Biochemist: The target is a bacterial RCK C-terminal domain-containing protein: MKLLDKIRTVDFIDGYAMAEIPVPPSFVGKSIKEIQMRSRYGVNILMIKRMTDDEKFQQIVPSANEILRPTDKLILLGKNKEIQIFKHIG

The starting design is a 63-residue minibinder: GLDLEAWARRSVRFAVRSIEAIERGEPGSDESRYILAKLRADDPEALRALRRATRVIEEEEAQ

Co-folded model of the target and the binder:
């Protein structure tokens, strides 16, 4: 059973896409600043969704120093090509 | 028009509302200022796309 196969993508406007992805394992424990999402991957992080105690998600606009957790979801904005890289994580 | 699922519509509205609140000088978190500054500096085209998408969504919901 794949409990975390929850990647959601929508086409947007002007060749952009939005995606909701689980935090990749290699990003866990790193800050938003450290992963350098825009400069390394060409993708913007708009917000994270973080699980509350009752297993629901809340939207958080992260600071540069916010540390990514394994249960977080990233809400991304980028060109379709760059977003495609993350559709296949997992 | 845009065929966005509810999660994406909420995300777009949340992001743009956060940006607009900062631009109006409302008390906001340093987090919202960081994200806005990154978009303005590094990917202004993406910021424009967010704003255009919000207008399209609002027009569709108004009709």
């Amino acid at each position: 059973m794949k409990l975390l196969d929850k990647i959601r993508t929508v086409d947007f406007i002007d060749g952009y896409a939005m995606a909701e992805i689980p935090v990749p394992p290699s990003f866990v424990g790193k800050s938003i600043k450290e992963i350098q999402m825009r400069s390394r991957y060409g993708v913007n992080i708009l917000m994270i969704k973080r699980m509350t105690d009752d297993e629901k998600f809340q939207q958080i606009v992260p600071s540069a120093n916010e540390i990514l957790r394994p249960t977080d979801k990233l809400i991304l904005l980028g060109k379709n090509k760059e977003i495609q890289i993350f559709k296949h994580i997992g | 028009g845009l065929d966005l699922e509810a999660w994406a519509r909420r995300s777009v509205r949340f992001a743009v509302r956060s940006i607009e609140a900062i631009e109006r000088g409302e008390p906001g978190s340093d987090e919202s200022r960081y994200i806005l500054a990154k978009l303005r500096a590094d990917d202004p085209e993406a910021l424009r796309a967010l704003r255009r998408a919000t207008r399209v969504i609002e027009e569709e919901e108004a009709q």

Where does it sit?

Structural biologist: Across the target's strands, around V10, F12, Y16, M18 and L46, extending to helical R38 and the loop from V61 to N65. Every structure and binding effect here is computed, not measured.

Biochemist: The first trial is W7N/L39N/V56I. Binder W7, in helix 1, lies against target R8, V10, M18, A19, E20 and I75; L39 meets target N44, and V56 grazes target I13. Is binding diminished?

Structural biologist: Yes, greatly, in the prediction, and no reliable pose emerges. Losing tryptophan's broad surface is a plausible cause, but the three edits cannot be separated.

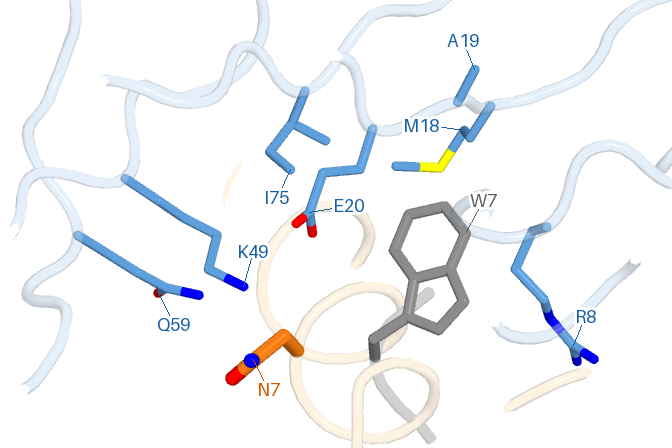
W7N near target R8, M18, E20 and I75, with the old side chain gray, the new one orange and target residues blue. In every panel, a dashed line is a polar contact in that particular model; some don't hold up in repeat predictions, and the text doesn't count them.

Biochemist: Binder L4, in the opening loop, rests on target V10 and F12. Should I expect L4P to leave binding intact, or change it?

Structural biologist: Expect a change for the worse. The binder cannot be placed confidently; proline may restrict the loop while covering less of that hydrophobic pair.

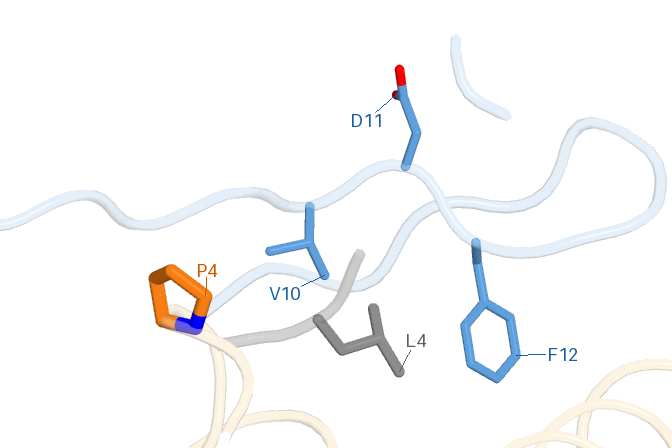
L4P laid onto the earlier pose, beside target V10, D11 and F12.

Biochemist: Binder V12, in helix 1, touches target F12 and M18. Does V12E help or hurt?

Structural biologist: It is predicted to hurt badly, leaving no dependable pose. Burying a charge against those nonpolar side chains is probably costly.

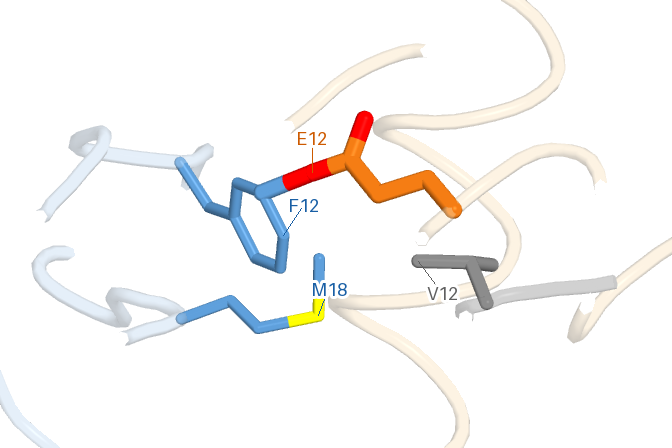
V12E beside target F12 and M18.

Biochemist: Back to the leucine on target V10 and F12. What's the verdict on L4Q?

Structural biologist: Unfavorable: much weaker predicted binding, with the placement uncertain. Glutamine has the length, but its polar amide probably suits this greasy patch poorly.

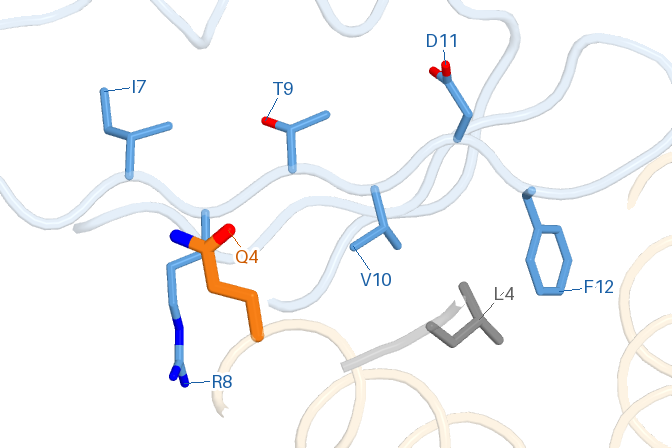
L4Q laid onto the earlier pose, near target R8, V10 and F12.

Biochemist: Binder S11, in helix 1, contacts target M47. Should I worry about S11A?

Structural biologist: No, predicted binding improves greatly, making this the running best. Alanine keeps that contact, while binder A8 gains target M18 and binder Y34 gains target I32. Alanine likely steadies the helix and spares a hydroxyl from nonpolar surroundings.

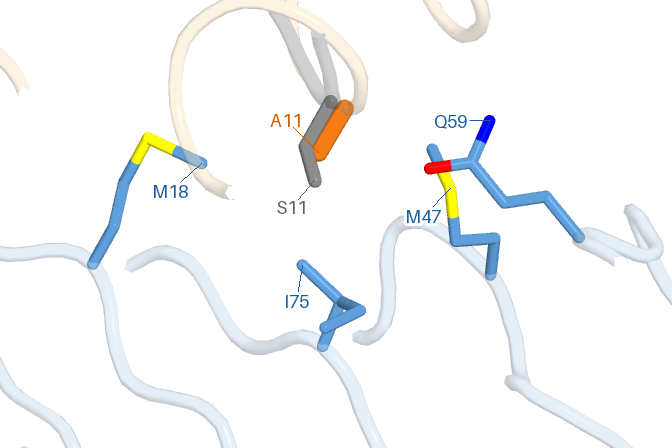
S11A among target M18, M47, Q59 and I75.

Biochemist: On that background comes L4M/L39D/D43N. L4 touches target V10 and F12, and L39 target N44. Loop residue D43 hydrogen-bonds to target Y16 and N44 and forms a salt bridge with target R38. Is binding diminished?

Structural biologist: Yes, sharply, as modelled. M4 keeps only target V10, D39 lies against target R38, and N43 retains only the bond to target N44. Both lost packing and lost polar pairing could contribute.

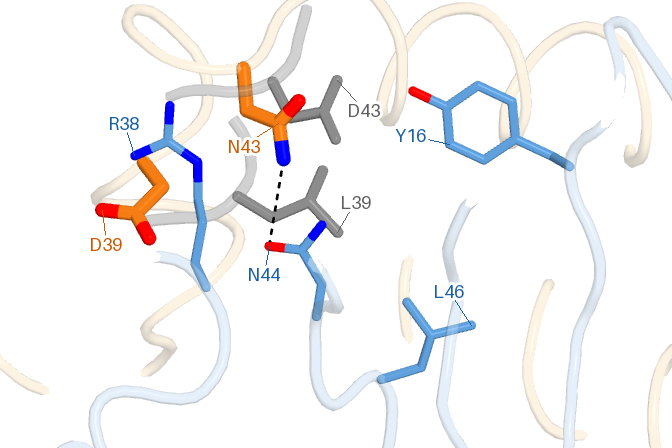
D43N/L39D near target Y16, R38, N44 and L46.

Biochemist: Would L39A alone, shortening the helix 2 residue against target N44, leave binding intact or change it?

Structural biologist: Change it for the worse, the prediction says. Alanine scarcely reaches target N44, and binder L36 loses target V61. Leucine's bulk may help seat this helix.

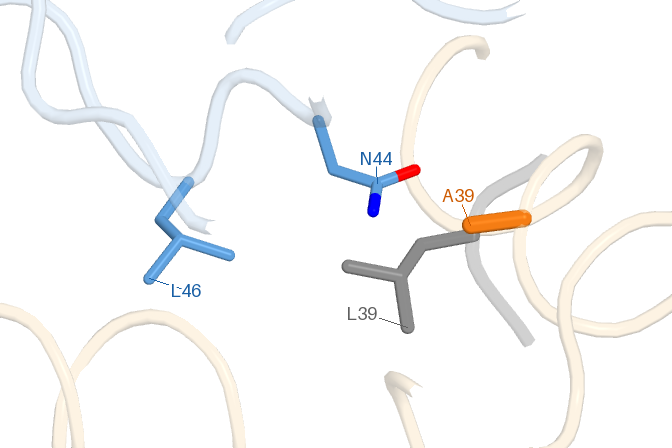
L39A beside target N44 and L46.

Biochemist: L4G removes the side chain lying on target V10 and F12. Does it help or hurt?

Structural biologist: It hurts predicted binding severely. Glycine makes no lasting contact, and binder V12 also loses target F12. The loop probably loses an anchor while becoming more flexible.

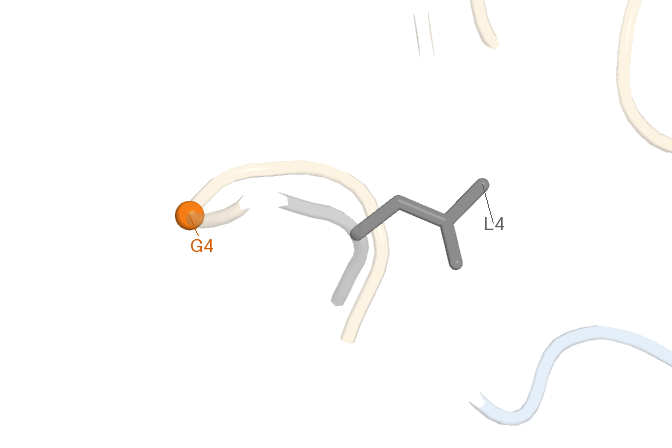
L4G with the old binder laid onto the new pose and no target residue close enough to draw.

Biochemist: Binder A46, in helix 3, touches target Y16 and makes a backbone hydrogen bond to it. What's the verdict on A46P?

Structural biologist: Unfavorable: weaker computed binding. Proline still touches target Y16, but that bond disappears, as do binder D43's hydrogen bonds and binder E45's salt bridge to target K79. The ring may distort this polar network.

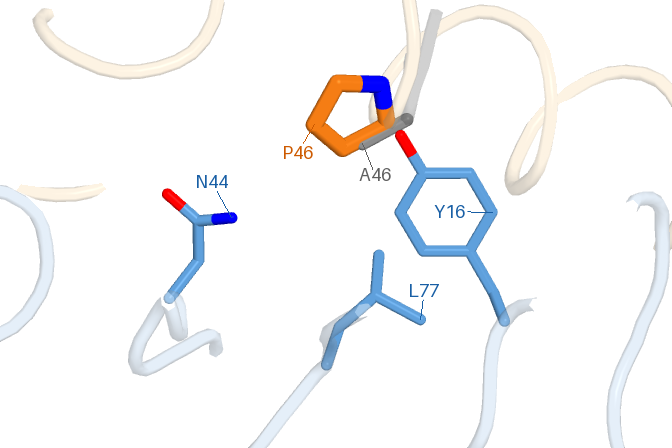
A46P near target Y16, N44 and L77.

Biochemist: Next is Y34L/D43W/A46W. Y34, in helix 2, contacts target I32, S63 and A64; D43 engages target Y16, R38 and N44; A46 meets target Y16. Should I worry?

Structural biologist: Yes, binding is predicted to worsen greatly, with no trustworthy pose. The tryptophans may crowd the area around target Y16, though no single edit can be blamed.

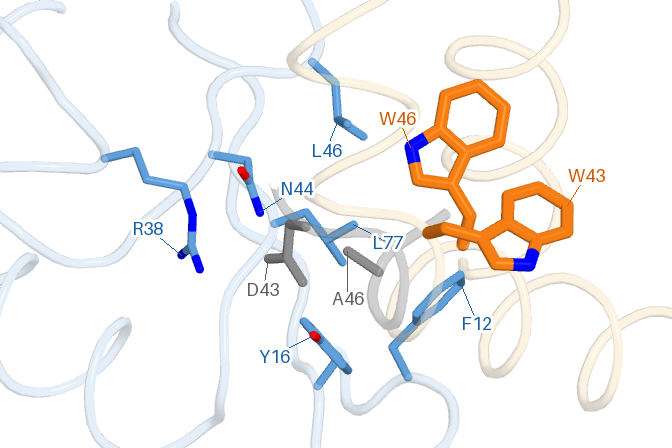
D43W/A46W laid onto the earlier pose, near target Y16, R38, N44 and L77.

Biochemist: Binder D42, ending helix 2, just brushes target R38. Is binding diminished with D42E?

Structural biologist: No, it is predicted to stay about the same. E42 makes a backbone hydrogen bond to target R38, but exchanging one acid for another apparently adds little. The running best still carries only S11A.

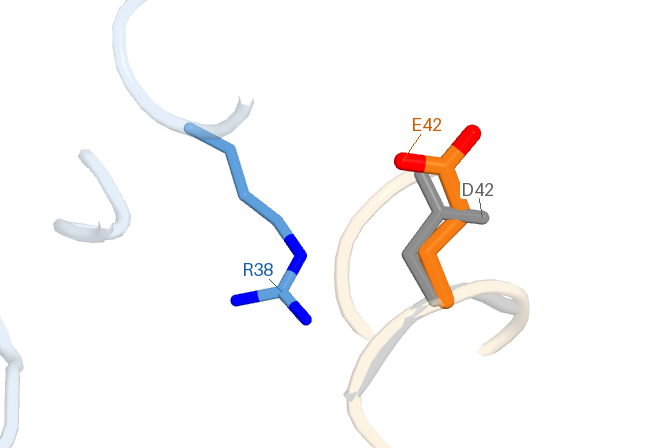
D42E beside target R38.

Biochemist: Binder L36, in helix 2, sits against target L46 and V61. Should L36N leave binding intact, or change it?

Structural biologist: The expected change is for the worse. Asparagine holds no consistent contact, and binder R33 also loses target V61. That nonpolar surface probably offers an amide little.

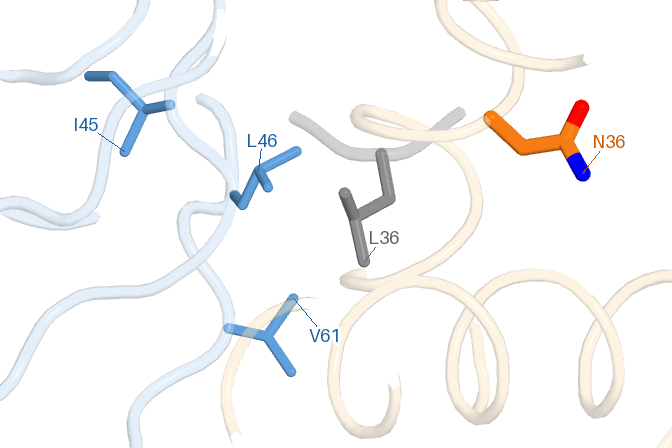
L36N near target I45, L46 and V61.

Biochemist: Does L4A, again at the contact with target V10 and F12, help or hurt?

Structural biologist: It hurts greatly in the prediction, and the pose is unresolved. Together with the other replacements, this suggests the position needs both reach and hydrophobicity.

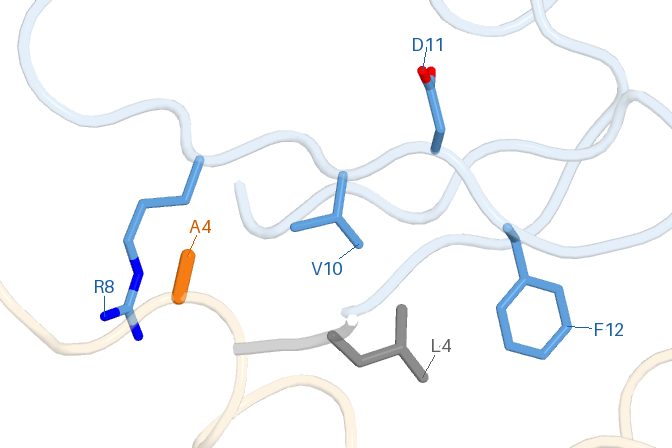
L4A laid onto the earlier pose, near target R8, V10 and F12.

Biochemist: What's the verdict on I35T/K38R/A53V? In helix 2, I35 contacts target I32, I45 and P62, sharing a backbone hydrogen bond with the last, while K38 has no regular partner. A53, in helix 3, touches target F12.

Structural biologist: Favorable: stronger predicted binding, so all three join the running best. T35 hydrogen-bonds to the backbone of target I45 and L46, V53 reaches target F12 and I13, and binder R38 remains unengaged. The hydroxyl or the added nonpolar bulk could be responsible; neither is isolated.

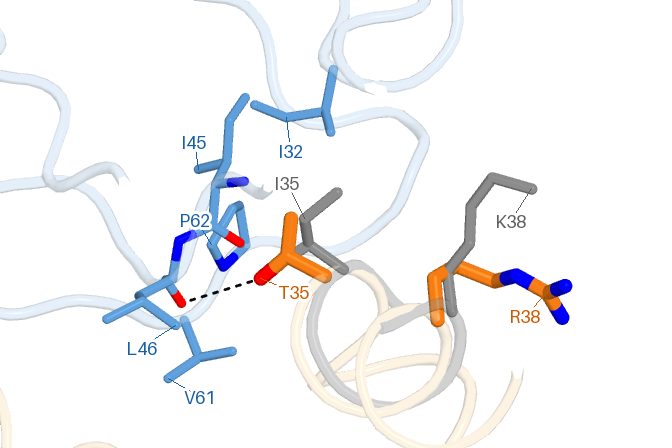
I35T/K38R near target I32, I45, L46 and P62.

Biochemist: L39A returns on this background, where the leucine still meets target N44. Should I be concerned?

Structural biologist: Yes, modelled binding falls steeply. Alanine keeps that contact, so it doesn't explain the drop. Binder L2, A11 and R33 lose contacts while others form, suggesting that the binder settles differently.

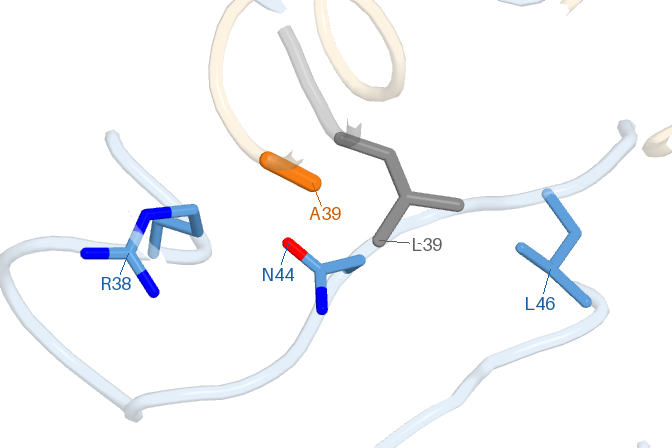
L39A near target R38, N44 and L46.

Biochemist: Binder S18, in helix 1, only skims target V61. Is binding diminished with S18N?

Structural biologist: No, it is predicted to be enhanced, and the edit is kept. N18 rests against target V61, and binder A15 gains target L46, although binder T35 loses its bond to that residue. The longer side chain probably fills a gap.

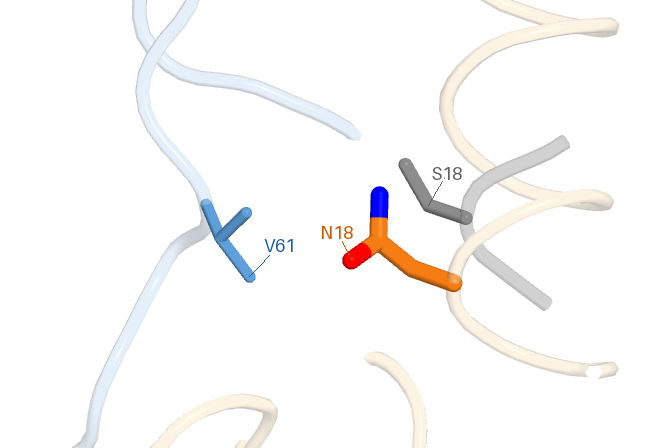
S18N beside target V61.

Biochemist: Which design is best overall?

Structural biologist: The one carrying S11A/S18N/I35T/K38R/A53V, with a confidently modelled interface and far better predicted binding than the start: GLDLEAWARRAVRFAVRNIEAIERGEPGSDESRYTLARLRADDPEALRALRRVTRVIEEEEAQ

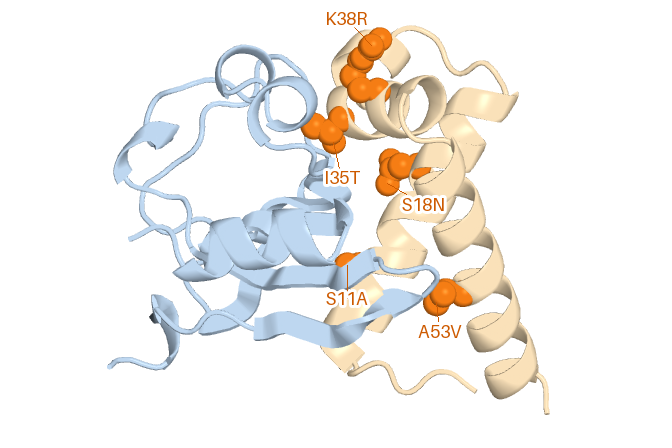
The final complex, with the target pale blue, the binder pale orange and side chains differing from the start as orange spheres.

Biochemist: So what does this target want from a binder?

Structural biologist: The predictions favor hydrophobic cover for its strands: leucine at binder position 4 and valine at 12 around target F12, leucines at 36 and 39, and probably tryptophan at 7. They prefer alanine to serine at 11, and asparagine to serine at 18.

They also favor well-placed polar groups, with binder D43 and the A46 backbone serving the patch of target Y16, R38 and N44. Threonine at 35 and valine at 53 fit, though their support comes from a combined edit. Avoid shrinking the leucines at 4 and 39, putting polar or charged side chains at 4, 12 or 36, and introducing proline at 4 or 46.